Side-chain choices in a minibinder against an AhpD family protein

A surface that mixes hydrophobic side chains with amides, charges and exposed backbone poses an awkward chemical problem. A binder has to cover the greasy parts while offering the polar groups something in exchange for the water they lose. The site considered here, made of helices and loops, was such a surface. It belonged to an alkylhydroperoxidase AhpD family core domain-containing protein from the Bacteroidota/Chlorobiota group.

Target sequence: MTERISYQDVVPELIKGLNNIEQQLKKTGLDLKLLELVKYRVSQINGCAYCLDMHHKELLEMGEEELRMHSLPAWRECLFYTDKERAVLAFAEAVTKADSEGVDDQVFESLTKFYSKSEIAALTVGITQINTWNRINKVFGTTPGNYIVGQQG

Starting minibinder, 94 residues: GLTGADREFLRQLREIRPKVDVVRGKVEDAARTNAPAPDLHALNKQLNALFYQVRAVRAGMSDSSLQAVYRELDRVYDEIFPLQNDIMFMLIAQ

All structures were predicted, and every change in binding was scored by a computational model, not measured.

The starting design met the target with its second and third helices. From the second, binder F51, Y52 and R55 gathered around target L32. Along the third, binder Y77, D78 and F81 met target K27, binder N85 faced target N19 and Q23, and binder M88, F89 and I92 lay over the stretch from target Y7 to N19. Each step made one substitution in the current lead and was compared with it, beginning with this design.

Step 1, N85->S, left predicted binding essentially unchanged. On the binder's third helix, asparagine had hydrogen-bonded to target N19 and Q23, and the smaller serine reached both as well. Binder F81 picked up a contact with target K26, while binder M88 lost one with target I15. One neutral polar group apparently served as well as the other, and the current lead kept N85.

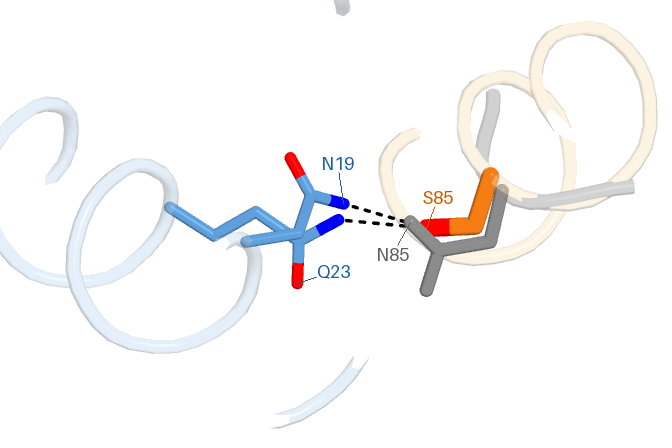
Binder N85->S beside target N19 and Q23, with the old side chain in gray, the new one in orange and target residues in blue. The close-ups each come from a single predicted structure, whose polar contacts are dashed; the text follows the consensus of the predictions, so the two can differ.

Step 2, L91->T, scored far below the current lead. The leucine, near the end of the third helix, had only grazed target Q151, yet the threonine variant could not be placed reliably on the target. So slight a contact did not explain the loss. Threonine branches close to the backbone and suits helices less well than leucine, so it may have unsettled this end of the binder. Leucine stayed.

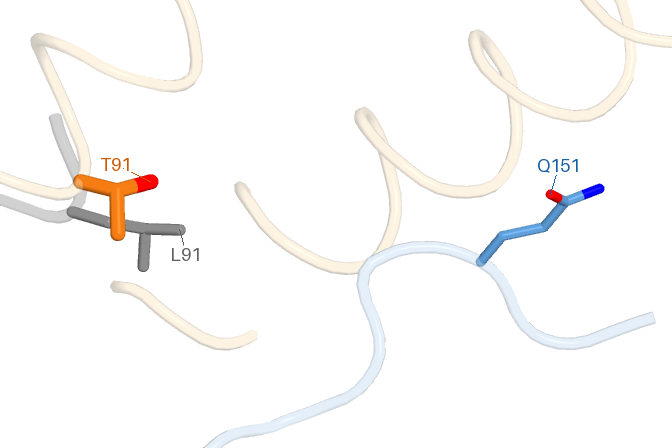
Binder L91->T, shown with target Q151.

With R55->M in step 3, predicted binding was reduced. From the second helix, arginine had rested against target L32 and donated hydrogen bonds to the backbone of target K26 and L30, where a helix gives way to a loop. Methionine preserved the packing but had no donor to offer those carbonyls. This suggested that arginine's polar tip mattered as well as its hydrocarbon stem, and R55 was retained.

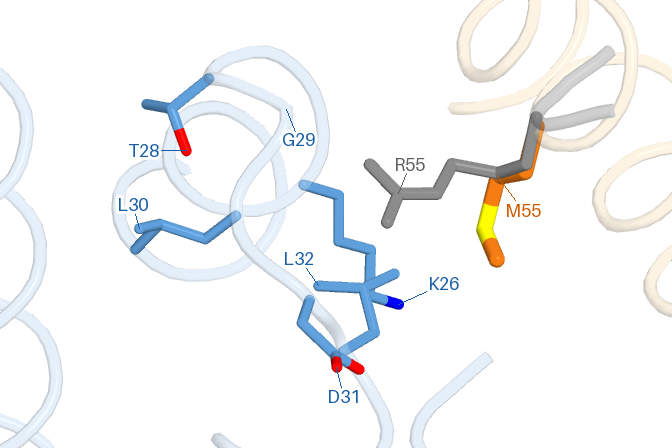
Binder R55->M near target K26 and the stretch from T28 to L32.

In step 4, F89->Y ranked lower than the current lead. Phenylalanine, on the third helix, had covered target P12, I15 and K16. Tyrosine still touched K16 and formed a hydrogen bond to its backbone, but gave up P12 and I15. Binder M88 also lost target I15, and binder N85 lost its bond to target N19. Accommodating the hydroxyl seemed to cost more than the new bond returned, and the substitution was dropped.

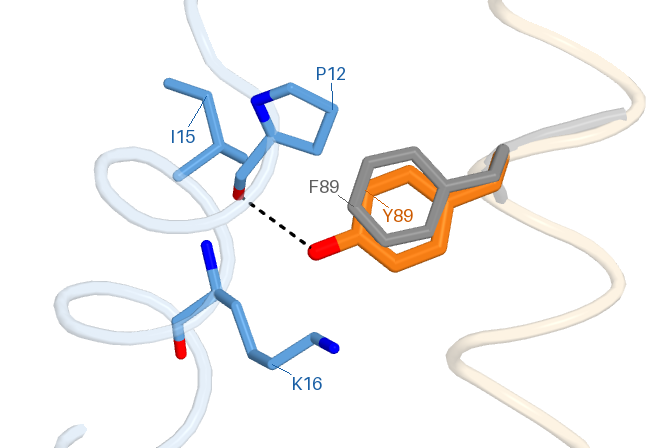
Binder F89->Y with target P12, I15 and K16.

Step 5, A93->D, scored about level with the current lead. Alanine, at the tip of the third helix, had made only marginal contact with target Q8. Aspartate formed a hydrogen bond to that glutamine, but through its own backbone, which requires no particular side chain. The carboxylate appeared to add little, and A93 remained.

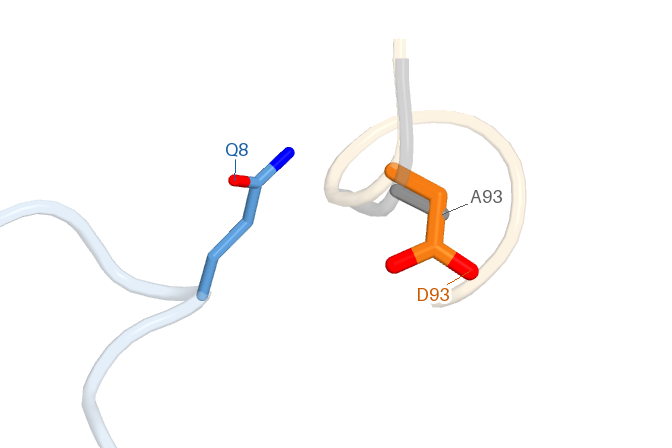
Binder A93->D next to target Q8.

Step 6, N85->D, improved predicted binding. Aspartate hydrogen-bonded to target N19 and Q23, just as asparagine had. Binder F81 lost its backbone hydrogen bond to target Q23 and gained packing against target K26, although the same gain had brought no benefit with serine at position 85. Charge was the likelier explanation: a carboxylate accepts hydrogen bonds from amides more strongly than a neutral group does, and this target helix carried several lysines. The D85 variant became the current lead.

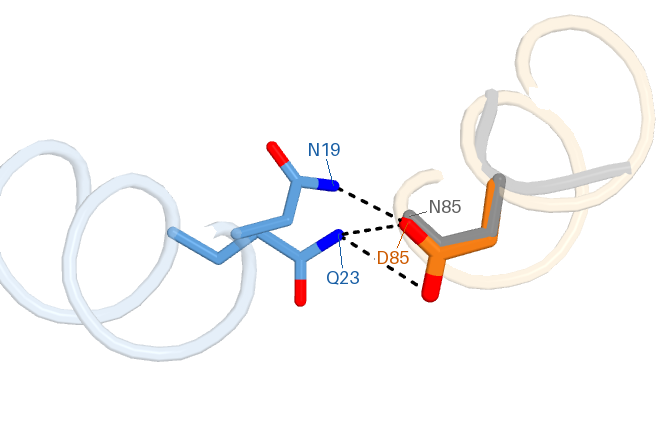
Binder N85->D with target N19 and Q23.

The variant in step 7, I92->M, was inferior by the score. Late in the third helix, isoleucine had packed against target Y7 and Q8. Methionine kept the Y7 contact and the hydrogen bond from its own backbone to Q8, but no longer packed against Q8. A bond from binder N48 to the backbone of target G150 also disappeared. A compact, branched side chain probably fitted here better than a flexible one, and I92 was kept.

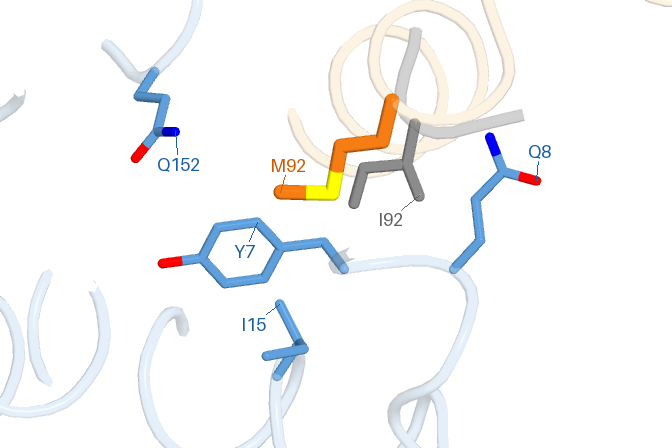
Binder I92->M among target Y7, Q8, I15 and Q152.

Step 8, R55->E, made the design less likely to bind, by the model. In the current lead, arginine bonded to the backbone of target K26, T28 and L30. Glutamate held on to target L32 alone, as might be expected of a carboxylate that cannot donate to carbonyl oxygens. Binder R58 found the backbone of target K27, but this was evidently not enough to compensate, and the variant was set aside.

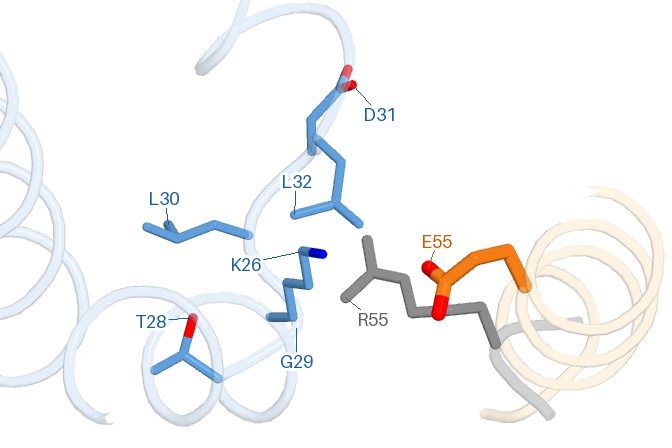
Binder R55->E beside target K26, T28, G29, L30, D31 and L32.

In step 9, F81->S ranked far lower. The phenylalanine ring had extended from the third helix across target Q23, K26 and K27. These residues have polar ends, but their methylene stems provide a hydrophobic surface for a ring to lie on. The serine variant gave no dependable bound structure, so loss of that packing was a plausible cause that could not be inspected. F81 stayed.

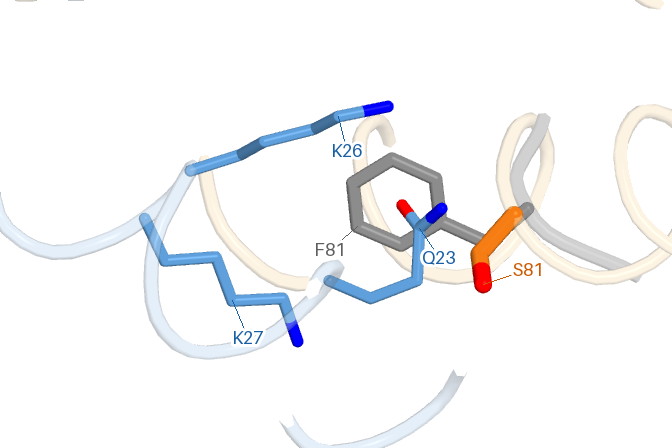
Binder F81->S with target Q23, K26 and K27.

Step 10, R75->K, made no appreciable difference to predicted binding. Neither residue at this third-helix position had a consistent contact with the target, and the positive charge was conserved. The bond between binder N48 and the backbone of target G150 vanished here too, which suggested that its loss had not been the main problem in step 7. The current lead kept R75.

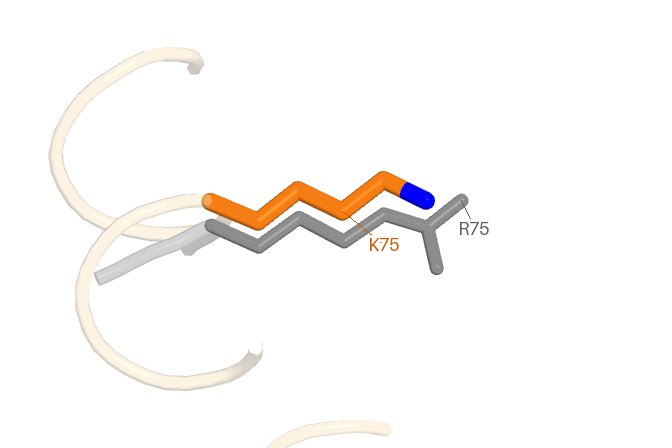
Binder R75->K, with no target residue close enough to be drawn.

Step 11, A49->I, scored above the current lead. Neither alanine nor isoleucine at this second-helix position touched the target in any lasting way, so the contacts did not account for the gain. The larger hydrophobic side chain might have improved local packing in the binder, but that remained conjecture. I49 was carried forward together with D85.

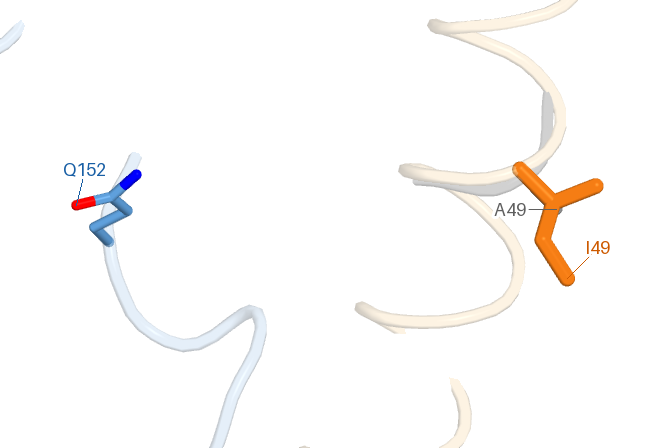
Binder A49->I, shown with target Q152.

With F81->W in step 12, predicted binding was sharply reduced. Phenylalanine had fitted against target Q23, K26 and K27, whereas the model found no trustworthy arrangement for the tryptophan variant. Being aromatic was therefore not sufficient. Taken with the serine result, this pointed to a space with requirements of size and shape, underfilled by one replacement and perhaps crowded by the other. Phenylalanine was again retained.

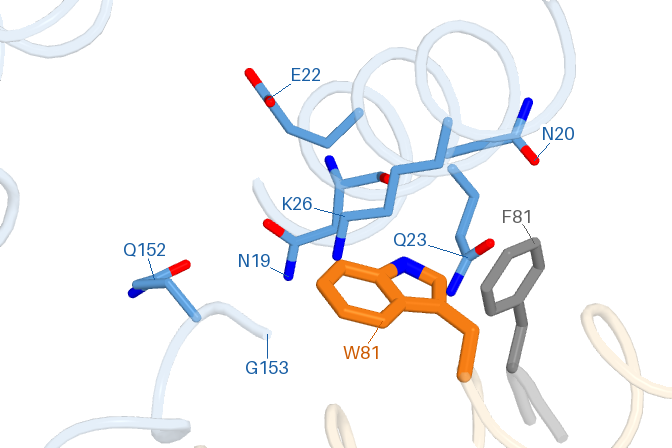
Binder F81->W among target N19, N20, E22, Q23, K26, Q152 and G153.

Step 13, D74->G, was far inferior by the score. Aspartate, on the third helix, had formed a salt bridge with target K27, and glycine made no stable contact in its place. Glycine also gives the backbone freedom that tends to weaken a helix. Either effect could have contributed, and this substitution could not separate them. D74 remained in the current lead.

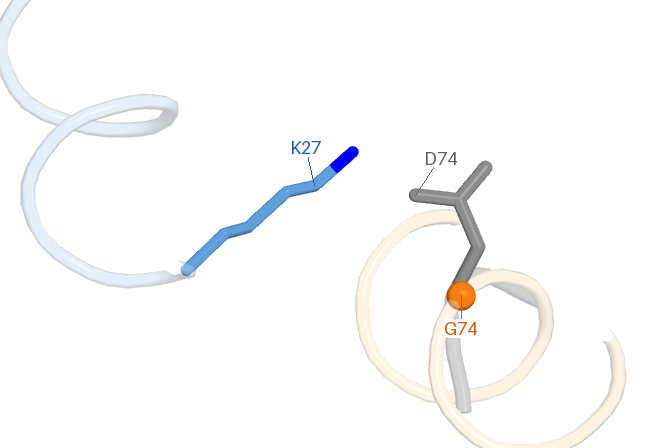
Binder D74->G opposite target K27.

In step 14, I92->Y scored below the current lead. Isoleucine at this stage touched target Y7, Q8 and I15, and its backbone hydrogen-bonded to Q8. Tyrosine retained only the contact with Y7. As with methionine, a longer side chain engaged less of the patch, supporting the inference that fit mattered more than bulk here. The substitution was not kept.

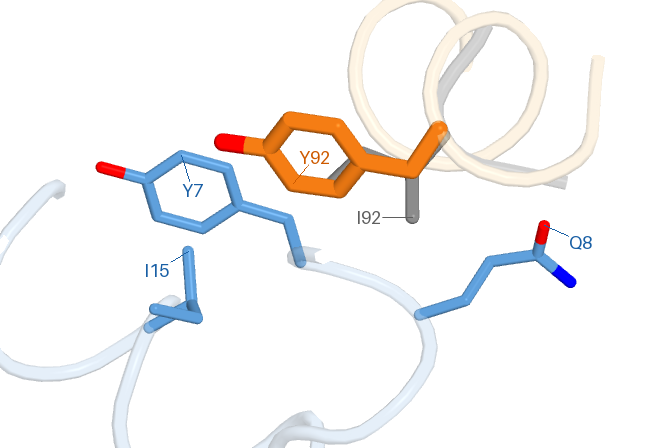
Binder I92->Y with target Y7, Q8 and I15.

Step 15, R55->W, left the design much less likely to bind, by the model. Like methionine and glutamate, tryptophan maintained contact with target L32 while forfeiting arginine's bonds to the target backbone, here at K26, T28 and L30. This time the salt bridge between binder D74 and target K27 was lost as well. The rigid ring may have disturbed the neighboring interface, which would fit both the larger penalty and the result of step 13. Arginine stayed.

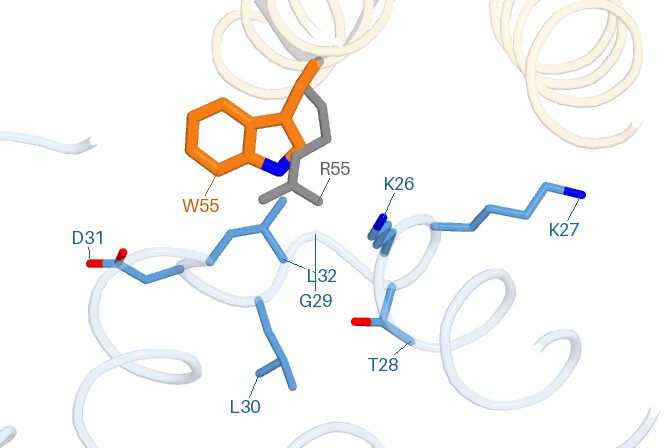
Binder R55->W alongside the target segment from K26 to L32.

Step 16, D85->N, ranked far below the current lead. This reversed step 6 in a design that now contained I49. Asparagine still bonded to target N19 and Q23, and the backbone of binder F81 regained its bond to target Q23, so a list of contacts alone would not have anticipated the drop. The comparison favored aspartate in both directions, though by different margins, consistent with a benefit from its charge. D85 was kept.

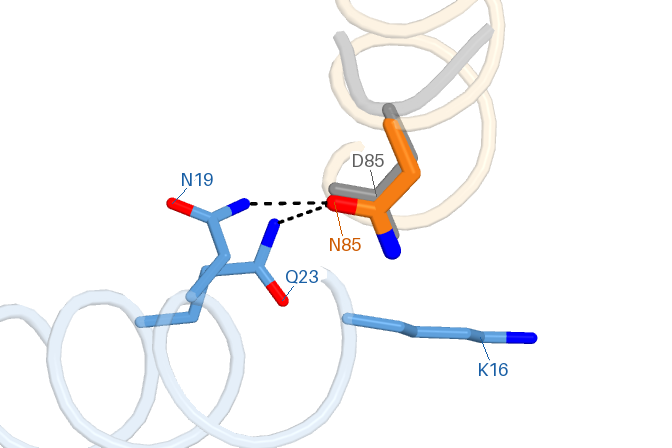
Binder D85->N near target K16, N19 and Q23.

In step 17, N48->R ranked higher than the current lead. Asparagine, on the second helix, had by then only brushed target G150. The longer arginine formed a salt bridge with target E58 and a hydrogen bond to the backbone of target G153. New packing appeared too, with binder Q84, M88 and L91 meeting target G153, Q152 and Q151, respectively. Arginine may thus have both paired with an acid and helped settle the target's C-terminal tail against the binder. R48 was carried forward.

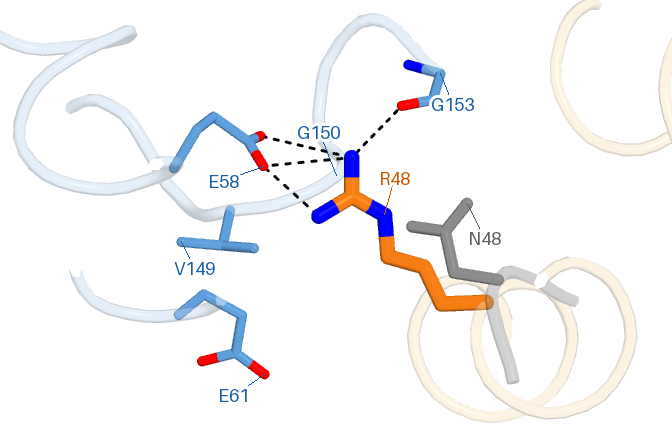
Binder N48->R with target E58, E61, V149, G150 and G153.

The best design of the series carried N48->R + A49->I + N85->D. It ranked far higher than the starting design, and its interface was predicted with confidence.

Final sequence: GLTGADREFLRQLREIRPKVDVVRGKVEDAARTNAPAPDLHALNKQLRILFYQVRAVRAGMSDSSLQAVYRELDRVYDEIFPLQDDIMFMLIAQ

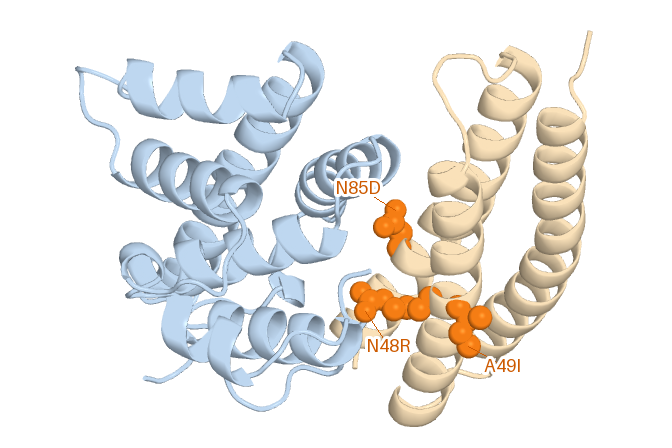
The whole final complex, with the target in pale blue, the binder in pale orange and the side chains from N48->R + A49->I + N85->D as orange spheres.

For this target, the predictions favored a third helix whose chemistry changed along its length to match the opposing surface. Binder D74 and D78 paired with target K27, although only D74 was tested. Binder position 81 did best with a phenylalanine lying across target Q23, K26 and K27, and position 85 with an aspartate facing target N19 and Q23. Beyond these, the preference turned hydrophobic: phenylalanine at binder position 89 over target P12, I15 and K16, leucine at 91 beside target Q151, and isoleucine at 92 against target Y7 and Q8.

On the binder's second helix, the predictions favored long, positively charged hydrogen-bond donors: R55 for the backbone of target K26 and L30, and R48 for target E58 and the C-terminal tail. Isoleucine was preferred to alanine at binder position 49 without a clear structural reason, while the substitutions tried at 75 and 93 made little difference.

The changes to avoid, by the model, were replacing the arginine at binder position 55, greatly shrinking or enlarging the side chain at 81, removing the charge at 85, adding a hydroxyl at 89, lengthening the side chain at 92, and putting glycine at 74 or threonine at 91. Across the site, predicted binding was best where hydrophobic side chains fitted closely and charged ones met complementary polar partners.